# Nanobody variants at the surface of an Echinicola DUF7793 protein

The nanobody covered a largely helical surface of a DUF7793 domain-containing protein from Echinicola, where charged and nonpolar side chains lay beside an N-terminal strand. All complexes described here were modelled, and the binding outcomes were predicted from them rather than measured.

Target sequence: MQYITTNTQEFQLLDNGIIFSRVLPNKYLELEDGRENLKAVATLAPGKRVAIVVDISQAKGISKECRALYGTKQCAEIQYAAGIVAKSKFSKLLGKFFLGFNKPLFPIRLFSDSTMAMEWLKTMKDDEKK

Starting nanobody: QVQLQESGGGLVQPGGSLRLSCAASGFTFSNYIMSWVRQAPGEGREWVSDILANGNVTFYADSVKGRFTIARDNVKNTLYLLMDSLKSDDTAVYYCARQRITPGYSRKSRYDHWGQGTQVTVSS

Predicted starting complex, target first:
Amino acid sequence: MQYITTNTQEFQLLDNGIIFSRVLPNKYLELEDGRENLKAVATLAPGKRVAIVVDISQAKGISKECRALYGTKQCAEIQYAAGIVAKSKFSKLLGKFFLGFNKPLFPIRLFSDSTMAMEWLKTMKDDEKK
Amino acid sequence: QVQLQESGGGLVQPGGSLRLSCAASGFTFSNYIMSWVRQAPGEGREWVSDILANGNVTFYADSVKGRFTIARDNVKNTLYLLMDSLKSDDTAVYYCARQRITPGYSRKSRYDHWGQGTQVTVSS
Repeated sequence: MQYITTNTQEFQLLDNGIIFSRVLPNKYLELEDGRENLKAVATLAPGKRVAIVVDISQAKGISKECRALYGTKQCAEIQYAAGIVAKSKFSKLLGKFFLGFNKPLFPIRLFSDSTMAMEWLKTMKDDEKK
Repeated sequence: QVQLQESGGGLVQPGGSLRLSCAASGFTFSNYIMSWVRQAPGEGREWVSDILANGNVTFYADSVKGRFTIARDNVKNTLYLLMDSLKSDDTAVYYCARQRITPGYSRKSRYDHWGQGTQVTVSS
């Protein structure tokens, strides 16, 4: 079981090939943090795209520039689906900001429960033409 | 033994172009994210660009976006930086750097190996 920690997130590659990630407590994500976090994902699953769960419940926030990174073709070359887990009232608002006004290049959904996010991701397949 | 050797630097006029190369040996080049980092005289190091292990994703600093292109040849174990529309602000020593496989917020640098650097001077 492979595990990586960046300055702002921890990542775990699960046996089913899905990555589980958590934003570390009180971290605010800047653009550079987003780049480091995408590189961590690519390192855990080299040579293929992955589905990822990201628990943002303890996150402080995210910059507009960092959010925009996740709407780029570069991100879509690394991730094919994402479940965002937000357990608190504040983190749910943050999750809506993250999902924002950009047109996503892959399916992204907000959940209040990591089990629900994981179940949804298990129905997803890496289909570049989907 | 990990080795990174840069080449291709030199003196160039503003608006000119240069191609930097970094020959890699002593490790499986295609498994690593690679970077260019530069250092102007009296300044700290400034990140320039990253390229993922298979070459499919690149990142650039805002100061070079649209002018520089990072590329890699995993058969020849070589990293490239194609620099176009050079400005005096691009004058620096350019380093090839290998990123750690396990990135983290530890006290250690993101990079575990560096080349010796190649000088780029942009002067009218």

Numbering is sequential along each chain and follows no antibody scheme. At the start, the binder's I33, D50 and F59 surrounded target K39, and its framework residue W47 rested against target R35. Binder L52 met target A42 and I78, binder V57 met target Q74 and E77, and binder R110 formed a salt bridge with target E36. Each trial mutated the baseline, meaning the best binder up to that point.

## Target K39 and the CDR3 loop

The first trial combined D50Y, F59Y and Q99L. D50 had formed a salt bridge with target K39, F59 had lain against target R35, K39 and Q74, and Q99 had grazed the same lysine. Following these mutations, the binder was predicted to bind less tightly, and the baseline stayed. The variant could not be placed reliably. Losing the lysine's acidic partner was a plausible cause, though no mutation was isolated.

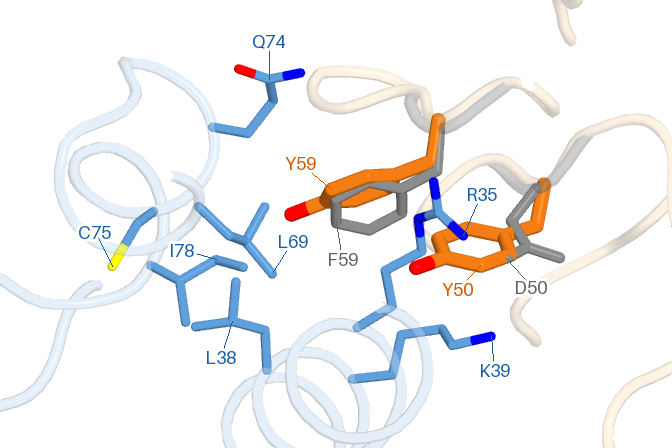
F59Y and D50Y laid onto the earlier pose near target R35, K39 and Q74, with old side chains gray, new ones orange and target residues blue. Here and below, any dashes link polar atoms that lie close in one sampled model; the text follows the consensus of the predictions, so the two can differ.

G104R replaced a CDR3 glycine that had brushed target T5. It lowered predicted affinity and was set aside. With no dependable pose, contacts could not explain the drop, although the loop may have missed glycine's flexibility.

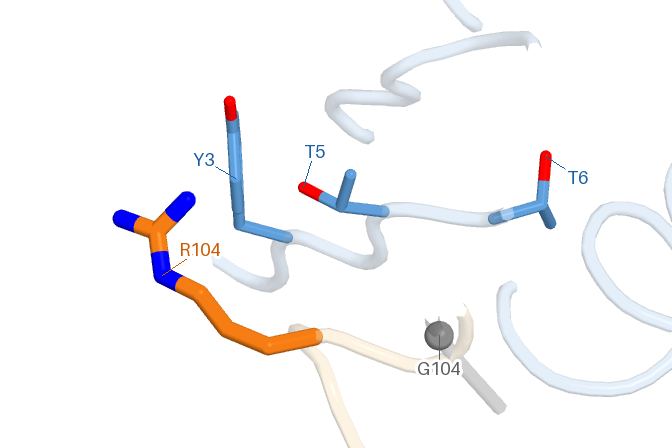
G104R laid onto the earlier pose beside target Y3, T5 and T6.

The next trial joined Q99E, T102Y and G104R. Q99 and G104 had only skimmed target K39 and T5, respectively, and T102 had no consistent partner. With these mutations, the modelled association seemed to improve, and all three entered the baseline. E99 formed a salt bridge with target K39, despite sitting near the like-charged target E36. Y102 leaned on target I4 and hydrogen-bonded to E36, while R104 hardly reached target T5. Binder D50 and R110 lost their packing against target K39 and E36, respectively. The new salt bridge may have helped, but the credit could not be divided.

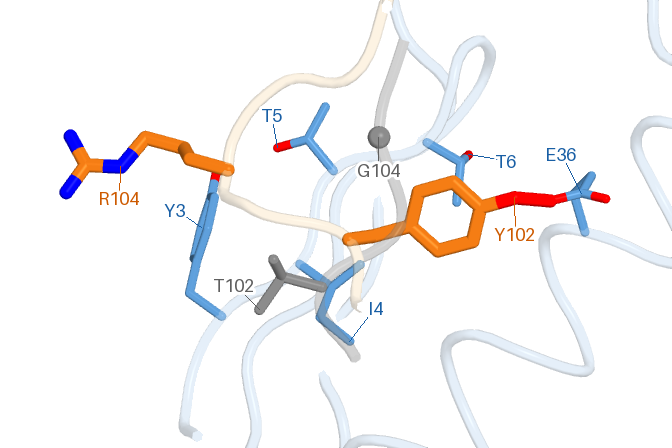
T102Y and G104R with target I4, T5 and E36.

S109N changed a CDR3 serine with no lasting target contact. The computed binding verdict was favorable, and N109 was kept. It made no lasting contact either, so its effect was probably indirect. Binder Y105 gained a backbone hydrogen bond to target T5, binder D50 regained its packing on target K39, and binder E99 no longer sat close to target E36. Binder F59 traded target Q74 for L38, and binder Y102 left target I4.

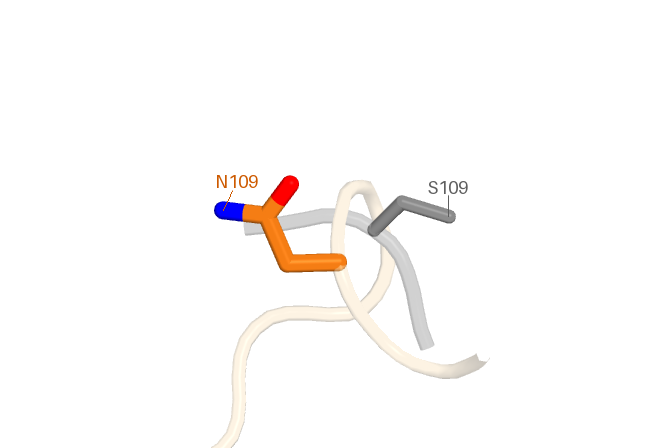
S109N, with no target residue near enough to draw.

## CDR2 and the target helices

A53F replaced a CDR2 alanine that had not steadily engaged the target. Following this mutation, the binder was expected to bind more tightly, and F53 joined the baseline. Its ring settled against target A42 and T43, probably covering their methyl groups across a gap that alanine could not span.

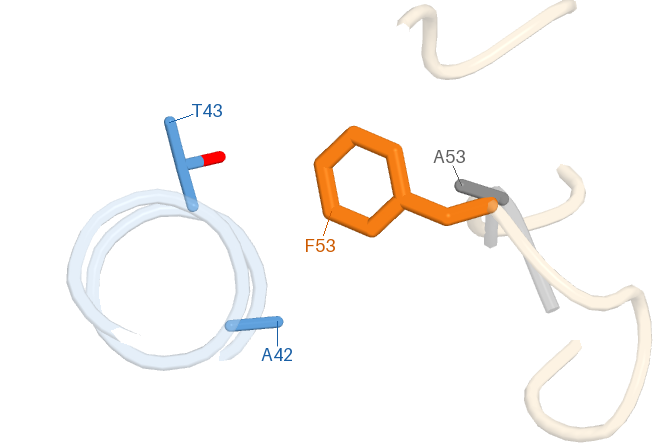
A53F with target A42 and T43.

N56R altered a CDR2 asparagine that had hydrogen-bonded to target E77. It raised predicted affinity and was carried forward. R56 lay along that glutamate and formed a salt bridge with it, suggesting that a long, positive side chain suited this acidic spot.

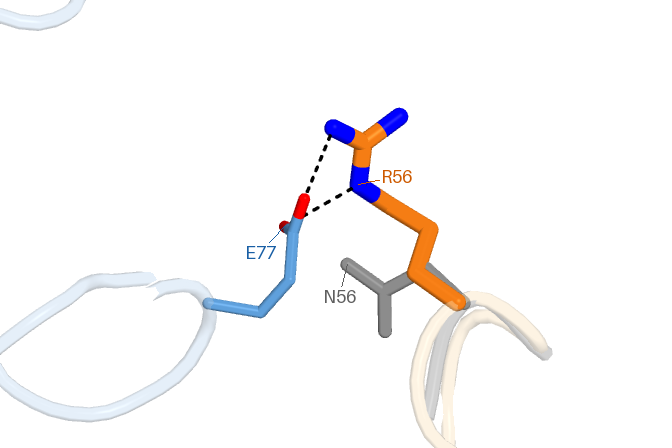
N56R with target E77.

R56N, Y102G and R110P were then tried together. R56 had paired with target E77, Y102 had by now only grazed target M1, and R110 had sat near the like charge of target K39. The modelled association seemed to hold, and the baseline was unchanged. N56 scarcely reached target E77, G102 brushed target M1 and I4, and P110 had no steady partner. Removing the tyrosine or the charge repulsion may have offset the lost salt bridge.

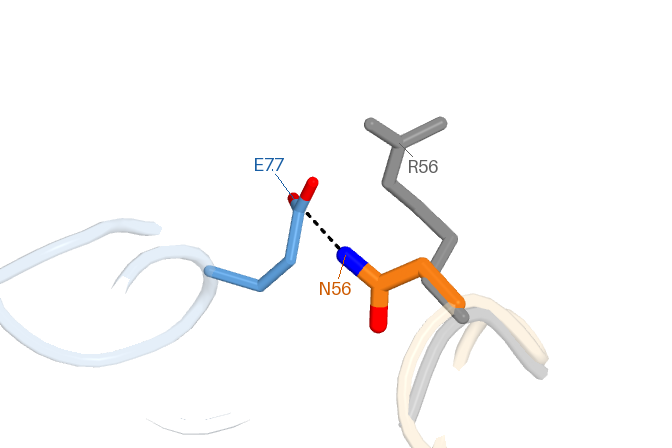
R56N with target E77.

F59W enlarged a CDR2 ring that had rested on target R35, L38 and K39. The predicted verdict was neutral, so F59 stayed. Tryptophan kept those partners and added target L69, which suggested that phenylalanine already covered the useful part of this patch.

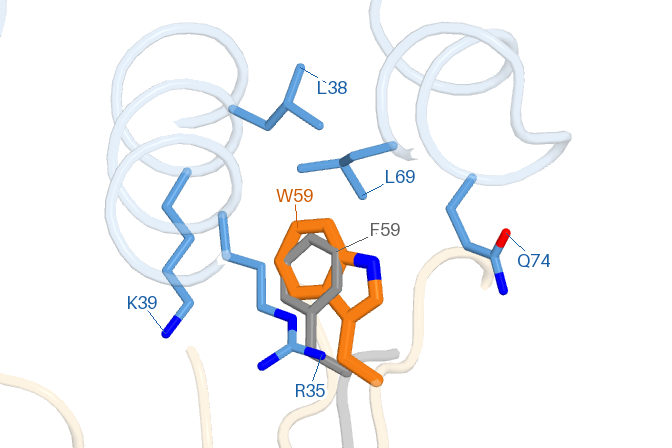
F59W with target R35, L38, K39 and L69.

F53P removed the ring lying against target A42 and T43. Following this mutation, the binder was predicted to bind less tightly, and F53 was retained. Proline made no consistent contact, and binder R56 lost its packing against target E77. Like alanine, proline appeared too short, and it may also have distorted CDR2.

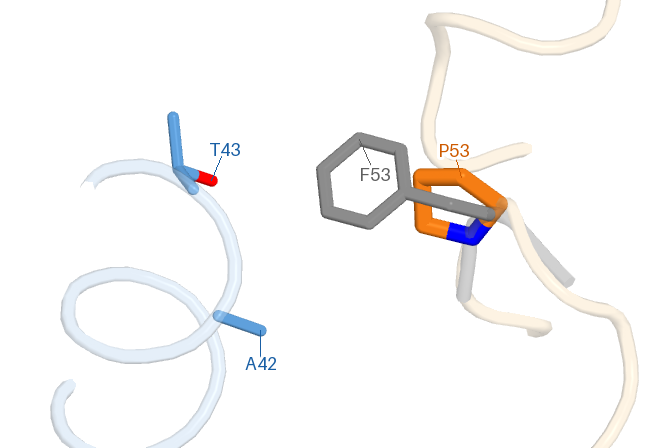
F53P with target A42 and T43.

## The N-terminal strand and the surroundings of target K39

Y105H changed a CDR3 tyrosine that had touched target T6 and E36 and shared a backbone hydrogen bond with T5. It left predicted affinity about the same and was not adopted. H105 held no steady contact, so the contacts did not explain this tolerance.

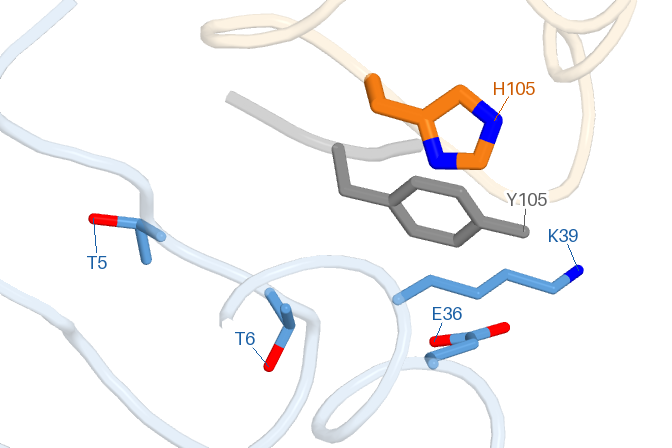
Y105H with target T5, T6, E36 and K39.

P103Y replaced a CDR3 proline whose backbone had hydrogen-bonded to that of target T5. With tyrosine there, the computed association seemed to hold, and P103 stayed. Y103 made the same bond, presumably because a main-chain interaction could accommodate either side chain.

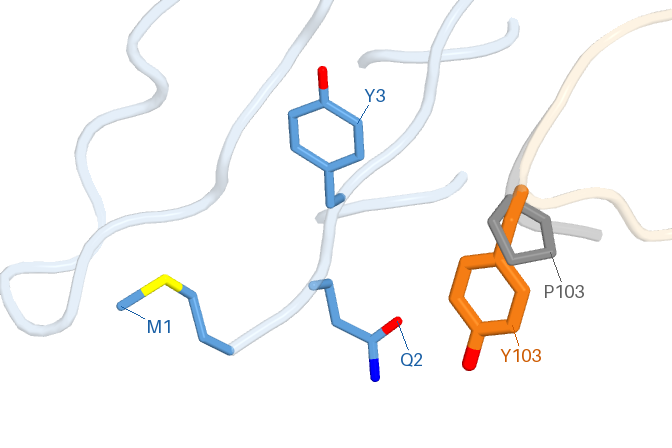
P103Y with target M1, Q2 and Y3.

I33W enlarged the CDR1 residue pressed against target K39. The predicted verdict was strongly unfavorable, and the baseline kept I33. No reliable pose emerged. The indole was probably too bulky for a site where several binder side chains already converged.

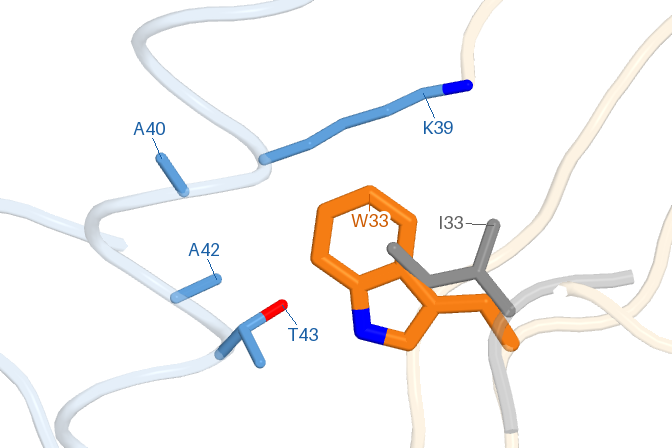
I33W with target K39, A40, A42 and T43.

Y102T restored the starting threonine in place of a tyrosine that had only skimmed target M1. Following this reversion, the binder was expected to bind more tightly, and T102 entered the baseline. Its faint contacts with target M1 and I4 did not explain the gain. The result did show that a mutation accepted within a group need not remain useful.

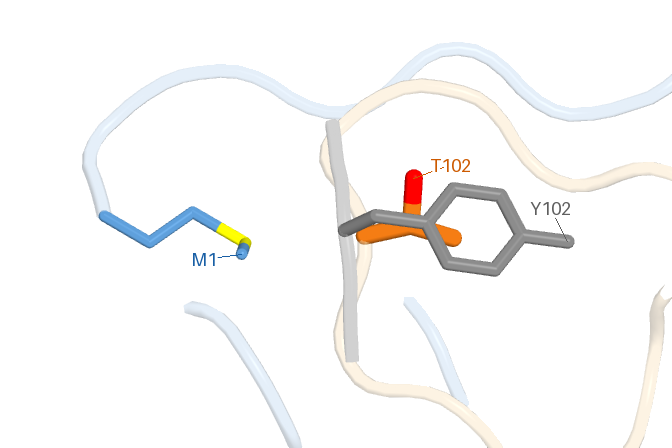
Y102T with target M1.

Another trial combined F53P, E99L and P103V. F53 had covered target A42 and T43, E99 had formed a salt bridge with target K39, and P103 had bonded to the backbone of target T5. The combination lowered predicted affinity sharply and was dropped. The complex could not be modelled with confidence. F53P had already been unfavorable alone, and removing an acid beside the lysine may have compounded the loss.

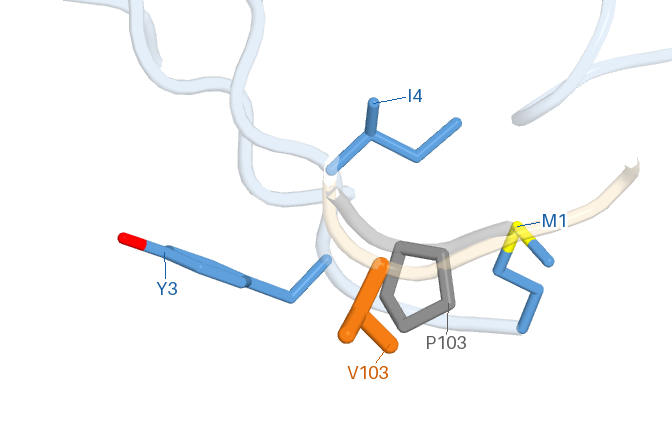
P103V with target M1, Y3 and I4.

Y105F removed the hydroxyl from a tyrosine that now lay against target I4 and T6 and bonded to the T5 backbone. The modelled association seemed to hold, and Y105 remained. F105 kept those contacts and added target E36, K39 and A40. Binder D50 replaced L52 in packing against target K39, and binder R107 lost its packing on target E36. The hydroxyl appeared dispensable, and the wider contact brought no evident benefit.

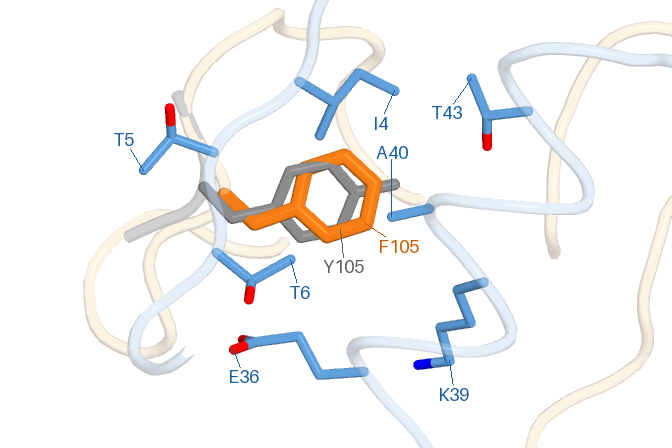
Y105F with target I4, T5, T6, E36, K39 and A40.

## The acidic patch

R107F replaced a CDR3 arginine that had lain against target E32 and E36 and formed salt bridges with both and with D33. The computed verdict was unfavorable, so R107 stayed. Phenylalanine still touched both glutamates but made no salt bridges, while binder D50 again replaced L52 against target K39. Packing alone apparently could not substitute for charge.

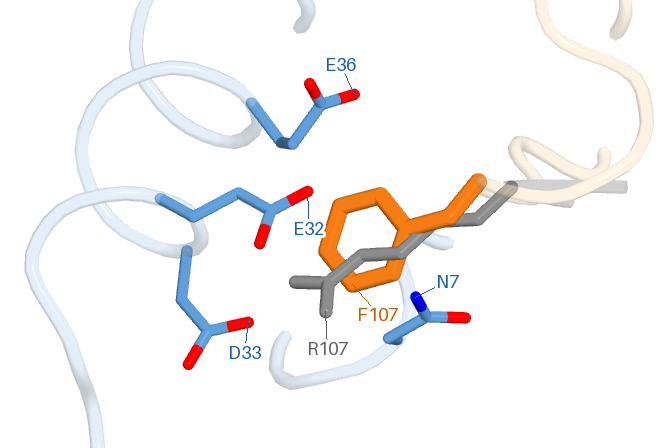
R107F with target N7, E32, D33 and E36.

R107N put a short, neutral amide in place of the same arginine bridging target E32, D33 and E36. Following this mutation, the binder was predicted to bind less tightly, and the baseline stood. N107 made only a hydrogen bond to target E32. Both replacements thus pointed to a need for positive charge here.

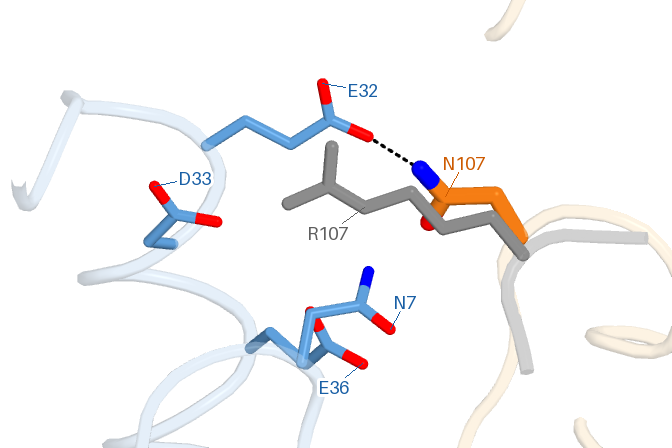
R107N with target N7, E32, D33 and E36.

## The interface as a whole

The best design was the baseline established by Y102T. It carried A53F, N56R, Q99E, G104R and S109N, and its predicted binding was far better than that of the start.

Final nanobody: QVQLQESGGGLVQPGGSLRLSCAASGFTFSNYIMSWVRQAPGEGREWVSDILFNGRVTFYADSVKGRFTIARDNVKNTLYLLMDSLKSDDTAVYYCARERITPRYSRKNRYDHWGQGTQVTVSS

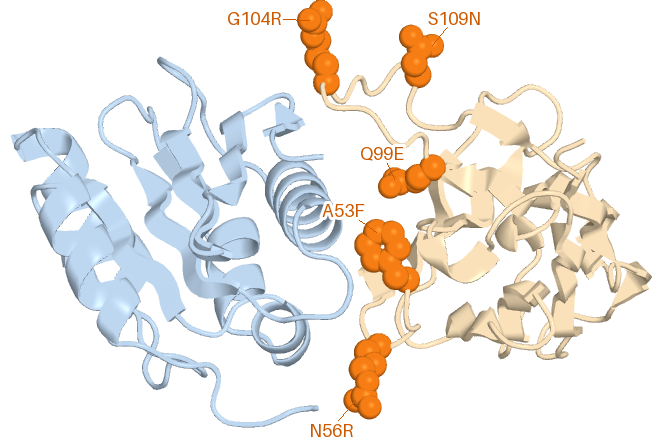
The final complex, with the target pale blue, the binder pale orange and side chains that differ from the start as orange spheres.

The predictions favored matching the charges on the target's helices: binder D50 and E99 around target K39, binder R107 across target E32, D33 and E36, and binder R56 beside target E77, although that last pair showed only packing in the final model. They also favored an aromatic ring at binder position 53 over target A42 and T43, and accepted phenylalanine or tryptophan at 59 over target R35, L38 and K39.

Binder positions 103 and 105 met target T5 through the backbone and tolerated the single substitutions tried. Threonine was preferred to tyrosine at 102, and asparagine to serine at 109, for reasons not visible in their direct contacts. R104 was never shown to help by itself. The predictions argued against a bulky ring at 33, proline at 53 and a neutral residue at 107, and, less certainly because those mutations came in groups, against removing either acid beside target K39.